Substitutions in a nanobody against glutathione-specific gamma-glutamylcyclotransferase

A tryptophan on a strand stands out in a site otherwise made of loops. It belongs to the target, glutathione-specific gamma-glutamylcyclotransferase from a Rhodospirillaceae bacterium, and the binder is a 120-residue nanobody. All structures and binding effects here are computed and would need checking by experiment.

Target sequence: MTPLSDKQLEDSLQKTLKENNDCKKVWVFAYGALMWAPCFKPEASSTGILKGWARKPCLWTLTARGSPEKPGIVFALDEAKGKVCNGLLLKISPSRLKTDLLSLWQREMYMGLYKPAWLPVTTEGKEIMAICFVVNRNHKLFIRDLSKISLIYAISDAQGEYGTCLEYYQKTLSSLNKLGLEDTDIQKLTAEVMKKSDI

Starting nanobody: EVQLAESGGGLVEPGGSLRLSCAASGRDFSIIAMGWGRQAPGKQRELVATIDLYGKIKYVDSVKGRFTISRDNAKNTVYLQMNSLKPEDTAVYYCNAIVVFPGGGLEHSWGQGTQVTVSS

Backbone model:
């Protein structure tokens, strides 16, 4: 499996921009590390709700928040009928549009873990079409089903160059809490991981 | 289900070289990394070199600059070139594969091991 080249990243970005003819203002929906460690300075932000999708712990990682010895598990956005994903809309500055979007593509698309999609995100009673990075279910690192016990053990044991896998969950929840948002499923899972780690 | 076959161990003098190889076979899994661990007498097994599905390589500090991991994806085979061998490198070397199964479960699989002895 080969990471995307700069040309392939550029082509993917251009294809995505063409898929939304009305898009003169570009918003990105952040639901994980982009909320607390974005790779660009957003021009504006607003809380948002994405209906029909969930933040799921469904990707193995051997880097950043994991290692080959102790692989970690990170979030992706996966389709989930009847559920919602709370997150943060980030507006790309029109004056830095290409530069910031290429940085975002390098961060999110390099490993083939995600697919870009234009999805309606509800904010302040309105729907805004935003770029969302949803899971690539065909990727070898995608977790289709895994026992809760296995999830807890993997998250509690893993660490990488950016810190522990547990810290990644805690920072995501902290970011949501500061915005007045919740994710009950991730709150419960994170609490279970913390309970295991107190041994 | 994953079967790992190591070869290339032996007795060598300090400063010498050995090349280990390991082929993976089996069904109903995807390999996301391969590597080598070693277990010296009285010590726990440690991973010393890995190469992932994107070609990213990691070494432990004690072998960095002396050992080189490489792979042949067509053959599901990983190699470890060990140069400038020291008595401290004496251990059983185990092939390792990190595999994911269709449901998303992840497992380390280990070979039977090959002895490397560095002695004058």
């Amino acid at each position: 499996m080969t990471p995307l080249s700069d040309k392939q990243l550029e082509d993917s970005l251009q294809k995505t921009l063409k898929e939304n003819n009305d898009c003169k203002k570009v918003w990105v929906f952040a639901y994980g590390a982009l909320m607390w460690a974005p790779c660009f300075k957003p021009e504006a932000s607003s809380t948002g709700i994405l209906k029909g999708w969930a933040r799921k712990p469904c990707l193995w990682t051997l880097t950043a928040r994991g290692s080959p010895e102790k692989p970690g598990i990170v979030f992706a956005l996966d389709e989930a009928k009847g559920k919602v994903c709370n997150g943060l809309l980030l507006k790309i500055s029109p004056s830095r549009l290409k530069t910031d979007l290429l940085s975002l593509w390098q961060r999110e698309m390099y490993m083939g873990l995600y697919k870009p999609a234009w999805l309606p995100v509800t904010t302040e009673g309105k729907e805004i079409m935003a770029i969302c990075f949803v899971v690539n279910r065909n990727h070898k690192l995608f977790i289709r089903d895994l026992s809760k016990i296995s999830l807890i053990y993997a998250i509690s044991d893993a660490q990488g160059e950016y810190g522990t896998c547990l810290e990644y969950y805690q920072k995501t929840l902290s970011s949501l809490n500061k915005l007045g948002l919740e994710d009950t499923d991730i709150q419960k899972l994170t609490a279970e991981v913390m309970k295991k780690s107190d041994i | 289900e994953v079967q790992l076959a190591e070869s290339g161990g032996g007795l060598v003098e300090p400063g010498g070289s050995l090349r280990l190889s390991c082929a993976a076979s089996g069904r109903d899994f995807s390999i996301i990394a391969m590597g080598w661990g070693r277990q010296a007498p009285g010590k726990q097994r440690e991973l010393v070199a890995t190469i992932d599905l994107y070609g990213k390589i990691k070494y432990v500090d004690s072998v960095k600059g002396r050992f080189t991991i490489s792979r042949d994806n067509a053959k599901n085979t990983v190699y470890l070139q060990m140069n400038s061998l020291k008595p401290e490198d004496t251990a059983v070397y185990y092939c390792n594969a990190i595999v994911v199964f269709p449901g998303g479960g992840l497992e380390h699989s280990w070979g039977q091991g090959t002895q490397v002895t560095v002695s004058s």

Numbering runs sequentially along each chain, without an antibody scheme. Substitutions are always in the nanobody, whose binding loops are CDR1, CDR2 and CDR3. Each trial is compared with the running best, initially the starting nanobody.

Trial 1. In CDR2, Leu53 touches target Met1, while Tyr54 lies against target Met1, Pro3 and Met111 and hydrogen-bonds to His139 and the Met111 backbone. Ile98 in CDR3 meets target Pro68. What does L53E/Y54P/I98F do?

Result: Predicted binding is much weaker, and no reliable complex emerges. Proline cannot supply tyrosine's aromatic ring or hydroxyl, a plausible cause, but the three effects cannot be separated.

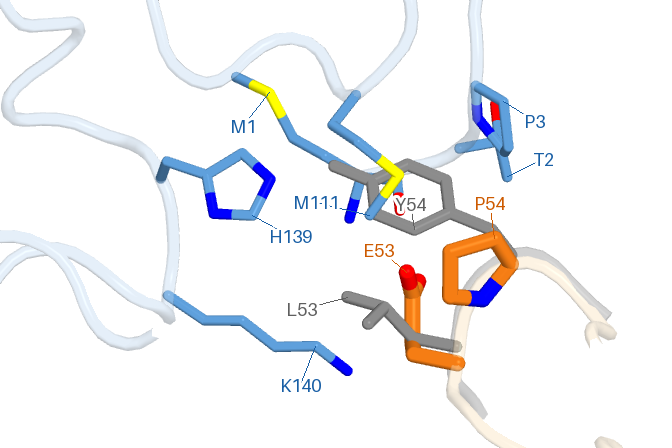
Y54P and L53E near target Met1, Pro3, Met111 and His139, with old side chains gray, new ones orange and target residues blue. Here and below, any dashes link polar atoms that lie close in one sampled model; the text goes by what most predictions agree on, which may be fewer bonds.

Trial 2. Val100 in CDR3 only grazes target Trp60 and Lys140. How does V100I fare?

Result: The modelled interaction gets weaker. Ile100 rests against target Lys140, and binder Leu53 and Tyr54 reach target Leu141. However, binder Thr50 and His108 lose their contacts with target Pro68, and binder Gly104 loses its hydrogen bond to target Trp60. The added bulk may shift how the nanobody sits.

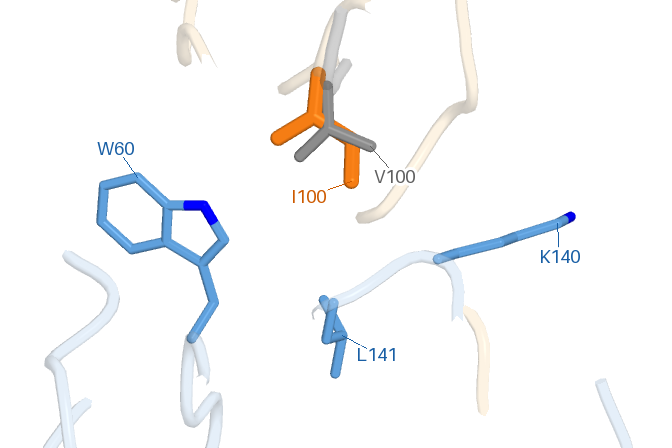
V100I with target Trp60, Lys140 and Leu141.

Trial 3. Ser30 in CDR1 sits against target Lys140. What follows from S30D?

Result: Predicted binding is stronger, and S30D joins the running best. Asp30 touches the same lysine, so contacts alone do not explain the gain. Attraction between opposite charges is a likely contributor.

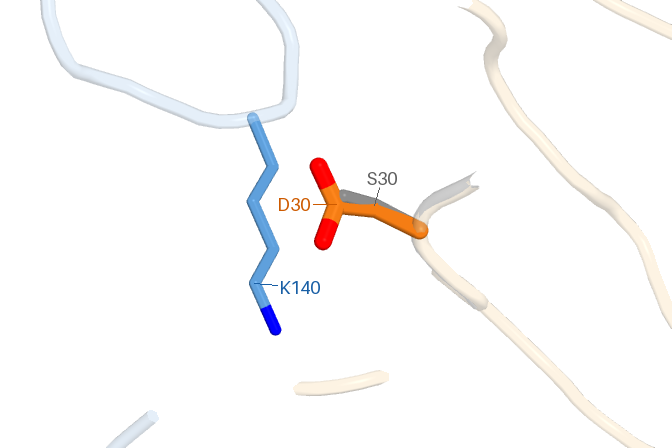
S30D beside target Lys140.

Trial 4. With Asp30 in place, binder Val100 still skims target Trp60 and Lys140. What does V100I do now?

Result: The modelled interaction again gets weaker. Ile100 only brushes target Trp60, Lys140 and Leu141. Binder Asp30 gains a salt bridge to that lysine, but binder Lys56 leaves target Thr63, and binder His108 loses its hydrogen bond to the target Pro68 backbone. Both V100I trials break that bond, suggesting a shared cost.

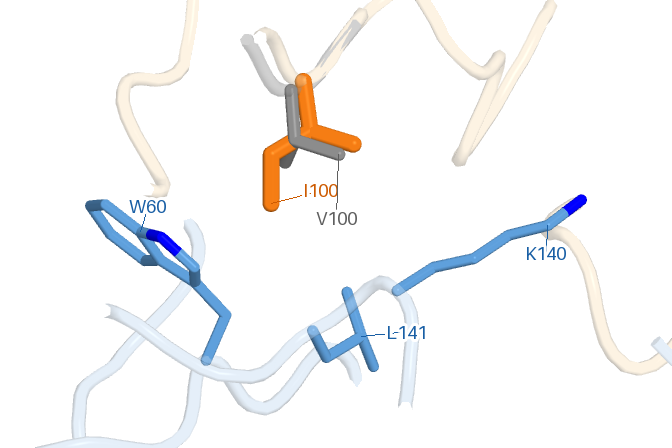
V100I shown with target Trp60, Lys140 and Leu141.

Trial 5. Binder Tyr54 hydrogen-bonds to target Met111 and His139, Lys58 in CDR2 lightly touches target Ser67 and Pro68, and Leu106 in CDR3 rests on target Trp60 and Pro71. What happens with Y54F/K58T/L106F?

Result: Predicted binding is far weaker, with no dependable placement of the nanobody. Losing the tyrosine hydroxyl or crowding the tryptophan could be responsible, though neither is tested alone.

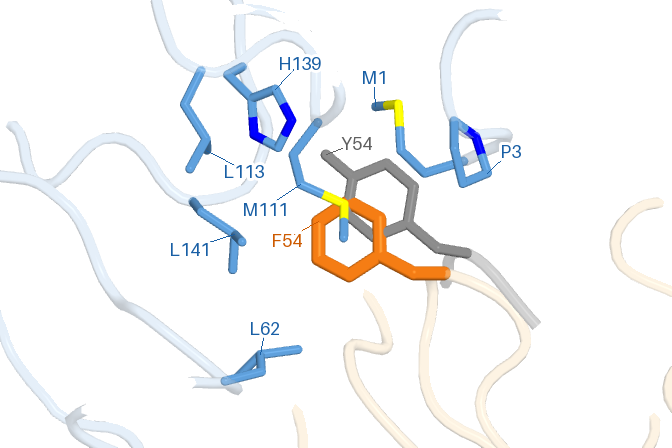
Y54F among target Met1, Pro3, Met111 and His139.

Trial 6. Thr50 in CDR2 contacts target Pro68, and binder Leu106 contacts target Trp60 and Pro71. His108 in CDR3 leans on target Glu69 and hydrogen-bonds to the backbone there and at Pro68. How does T50L/L106W/H108F compare?

Result: The modelled interaction gets much weaker, and the bound arrangement is uncertain. Three larger side chains may not fit, and phenylalanine cannot make histidine's hydrogen bonds.

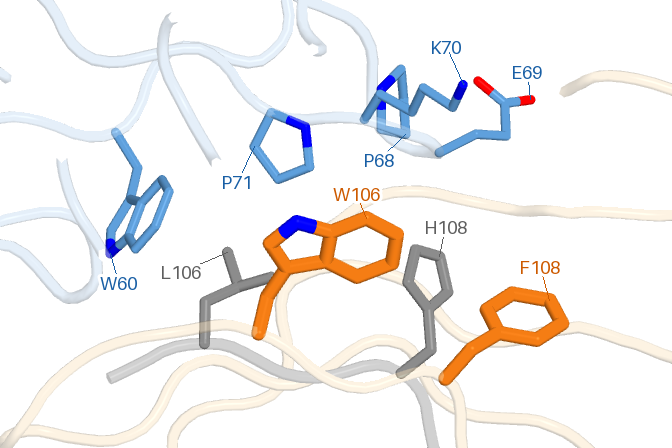
L106W and H108F with target Trp60, Pro68, Glu69 and Pro71.

Trial 7. Binder His108 bonds to the target backbone at Pro68 and Glu69. What is the effect of H108V alone?

Result: Predicted binding is weaker. Val108 makes no lasting target contact, and binder Lys56 slips off target Thr63, although binder Val100 gains contact with target Lys140. This exposed stretch of backbone probably suits a polar partner, which valine cannot be.

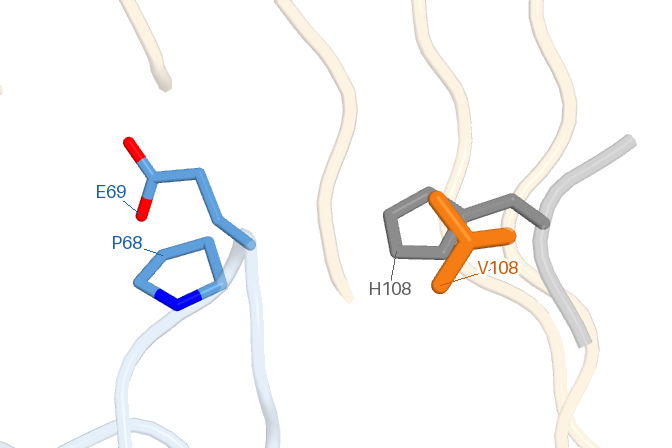
H108V with target Pro68 and Glu69.

Trial 8. Binder Asp30 touches target Lys140, the backbone of Gly104 in CDR3 hydrogen-bonds to target Trp60, and binder His108 bonds to target Pro68 and Glu69. What comes of D30R/G104S/H108S?

Result: The modelled interaction gets far weaker, leaving no trustworthy structure to inspect. Arginine brings positive charge toward a lysine, while the serines may restrict the loop and fall short of the target backbone. Any of these could contribute.

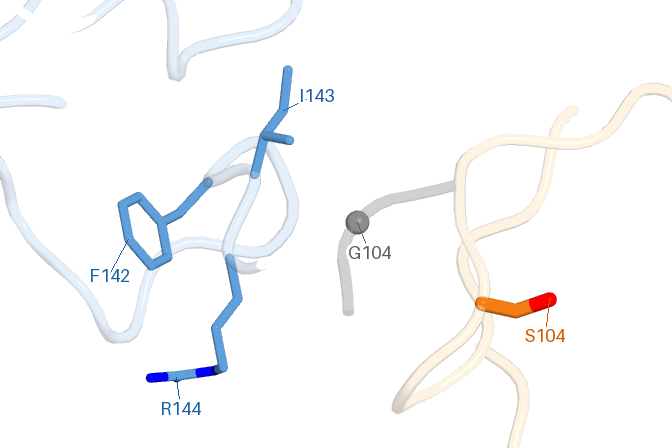
G104S laid onto the earlier design's pose, with target Phe142, Ile143 and Arg144.

Trial 9. Binder Gly104 engages target Trp60 through its backbone. What does G104S do by itself?

Result: Predicted binding is much weaker. Ser104 has no stable target contact, and neighboring Gly103 loses its backbone hydrogen bonds with target Arg144 and Asp145. Glycine allows tight approaches and unusual backbone angles, which this loop probably needs. This substitution could also account for much of the loss in trial 8.

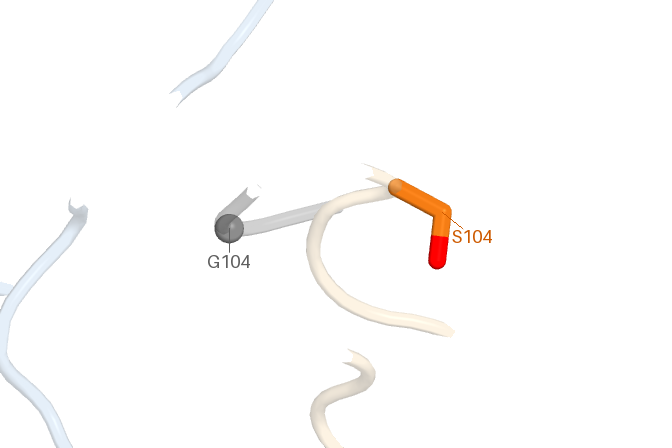
G104S, with the old binder laid onto the new pose and no target residue drawn.

Trial 10. Binder Ile98 lies against target Pro68. How does I98L, which moves a side-chain branch, turn out?

Result: The modelled interaction gets stronger, so the running best becomes S30D/I98L. Leu98 reaches both Pro68 and Pro71 of the target, and binder Asp30 forms a salt bridge with target Lys140. Branching farther from the backbone seems to fit the two proline rings better without adding size.

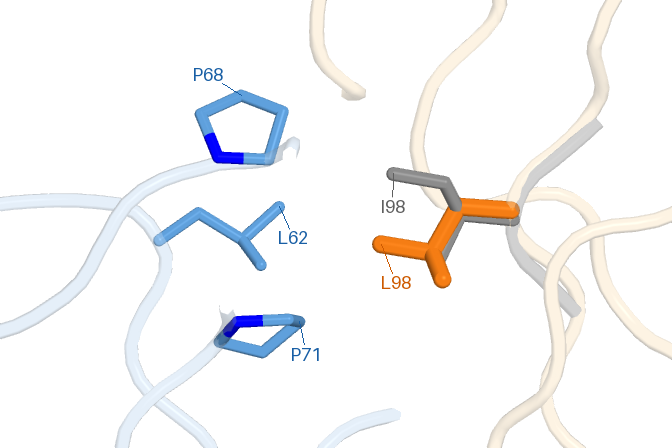
I98L with target Leu62, Pro68 and Pro71.

Trial 11. Asp52 in CDR2 makes only glancing contact with target Leu62. What does D52W bring?

Result: Predicted binding is far weaker. Trp52 contacts target Leu62, Thr63 and Pro68, but binder Ile32 trades target Leu62 for Met1, and binder Tyr54 loses both hydrogen bonds. The large ring appears to win its contacts by displacing more valuable ones.

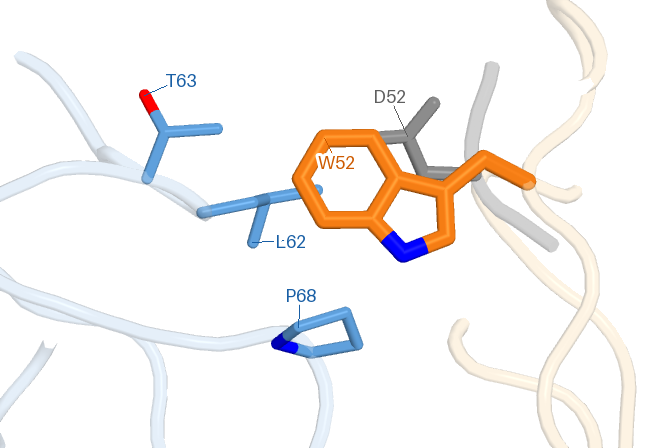
D52W with target Leu62, Thr63 and Pro68.

Trial 12. Binder Leu53 touches target Met1 and shares a backbone hydrogen bond with it. Lys56 in CDR2 meets target Thr63, and Phe101 in CDR3 has no consistent target partner. What about L53F/K56R/F101R?

Result: Predicted binding is about the same, and the set is not kept. Phe53 touches target Met1, His139, Lys140 and Leu141 but lacks the backbone bond. Arg56 adds target Met111, while Arg101 finds no regular partner. Gains and losses may cancel.

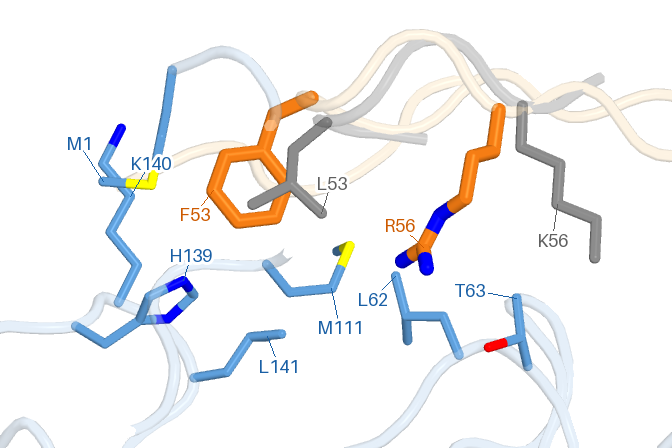
L53F and K56R with target Met1, Thr63, Met111, His139, Lys140 and Leu141.

Trial 13. Gly105 in CDR3 brushes target Leu146. How does G105D fare?

Result: The modelled interaction is essentially unchanged, and glycine stays. Asp105 merely grazes target Asp145 and Leu146, suggesting room here for a side chain but little for aspartate to gain.

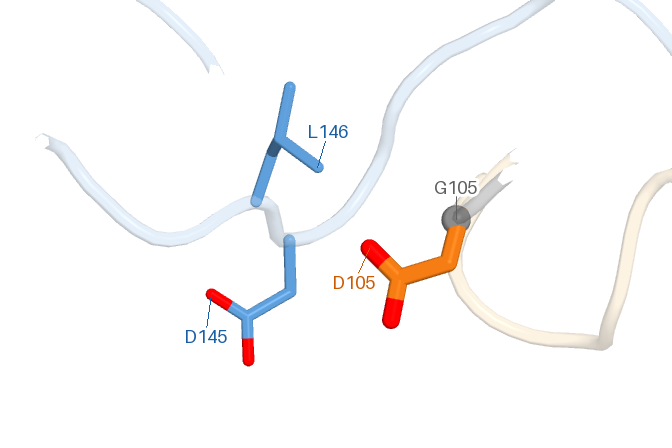
G105D near target Asp145 and Leu146.

Trial 14. Binder Leu53 rests against target Met1, with their backbones hydrogen-bonded. What follows from L53K?

Result: Predicted binding is much weaker, and the nanobody cannot be placed reliably. The methionine probably favors a nonpolar neighbor. That fits the tolerated set containing Phe53 and the damaging set containing Glu53.

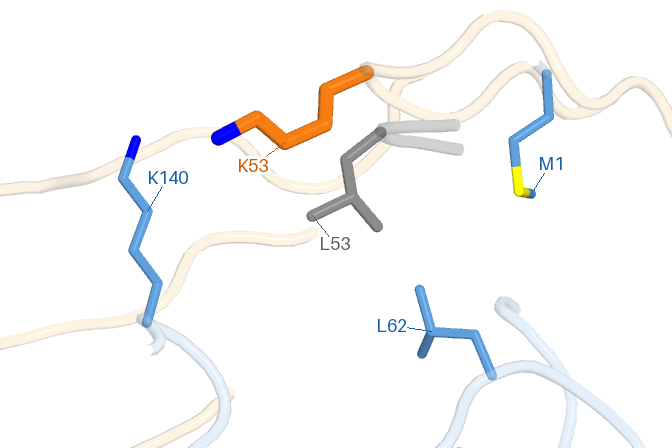
L53K with target Met1, Leu62 and Lys140.

Trial 15. Binder Lys58 just reaches target Ser67. What does K58I do?

Result: Predicted binding holds roughly level, and lysine is retained. Ile58 settles against target Pro68, but this extra nonpolar contact apparently offers little net benefit.

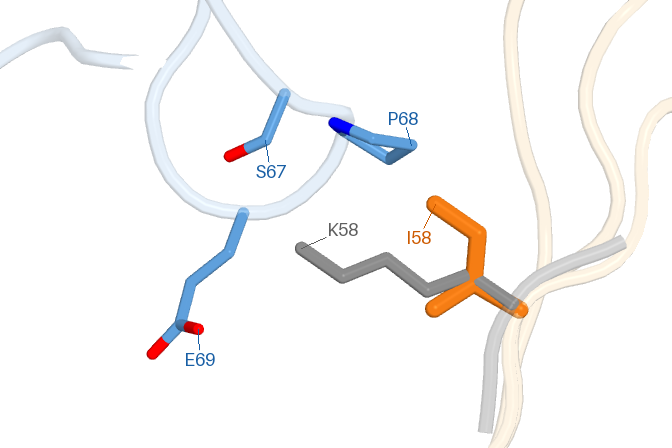
K58I with target Ser67, Pro68 and Glu69.

Trial 16. Binder Lys56 contacts target Thr63, binder Val100 skims target Lys140, and binder Leu106 touches target Trp60 and Pro71. What happens with K56R/V100I/L106V?

Result: The modelled interaction gets stronger, and all three are kept. Arg56 spans target Thr63 and Met111, Ile100 meets target Leu141, and Val106 keeps only target Trp60. Binder Ile32 loses target Leu62. The smaller Val106 might help accommodate Ile100, which was unfavorable alone, but Leu98 is also new since those trials. No single substitution can take the credit.

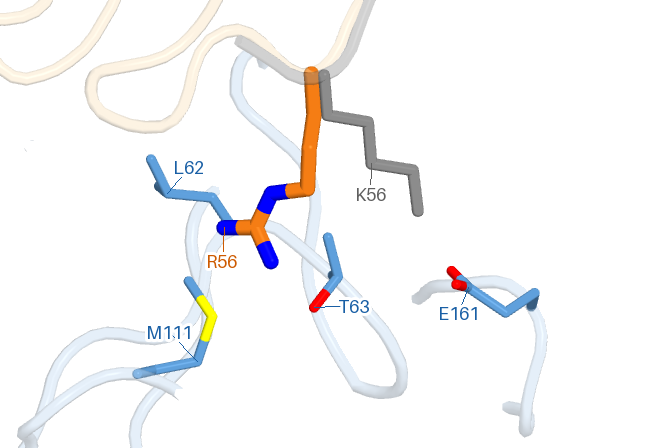
K56R with target Leu62, Thr63, Met111 and Glu161.

The overall best design is S30D/K56R/I98L/V100I/L106V. Its predicted binding is much stronger than the starting nanobody's, and its interface is modelled with confidence.

Final nanobody: EVQLAESGGGLVEPGGSLRLSCAASGRDFDIIAMGWGRQAPGKQRELVATIDLYGRIKYVDSVKGRFTISRDNAKNTVYLQMNSLKPEDTAVYYCNALVIFPGGGVEHSWGQGTQVTVSS

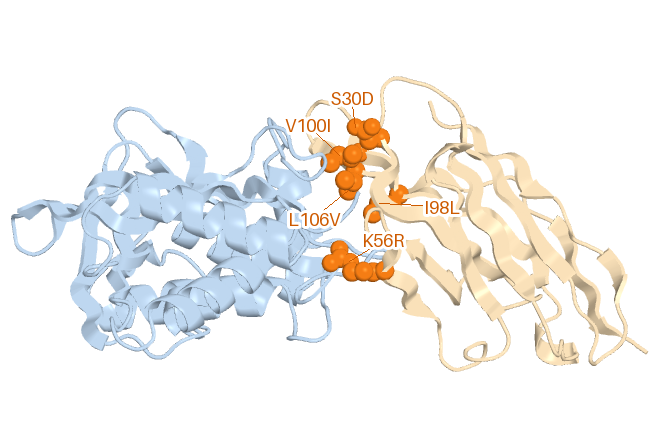
The whole final complex, with the target pale blue, the binder pale orange and side chains that differ from the start as orange spheres.

The predictions favor a binder that preserves its hydrogen bonds. In CDR3, that means Gly103 and Gly104 for backbone bonds to target Arg144, Asp145 and Trp60, and polar His108 for the target backbone at Pro68 and Glu69. In CDR2, it means Tyr54 bonding to target Met111 and His139, beside a nonpolar residue at position 53 for target Met1.

Around these, the models prefer acidic Asp30 facing target Lys140 and Leu98 against target Pro68 and Pro71. Long Arg56 and aliphatic Ile100 and Val106 are supported only as a group. The predictions argue against charge at binder position 53, a bulky ring at 52, even a small side chain at 104, a nonpolar residue at 108, and V100I alone. Added contacts tend not to pay when they cost existing hydrogen bonds.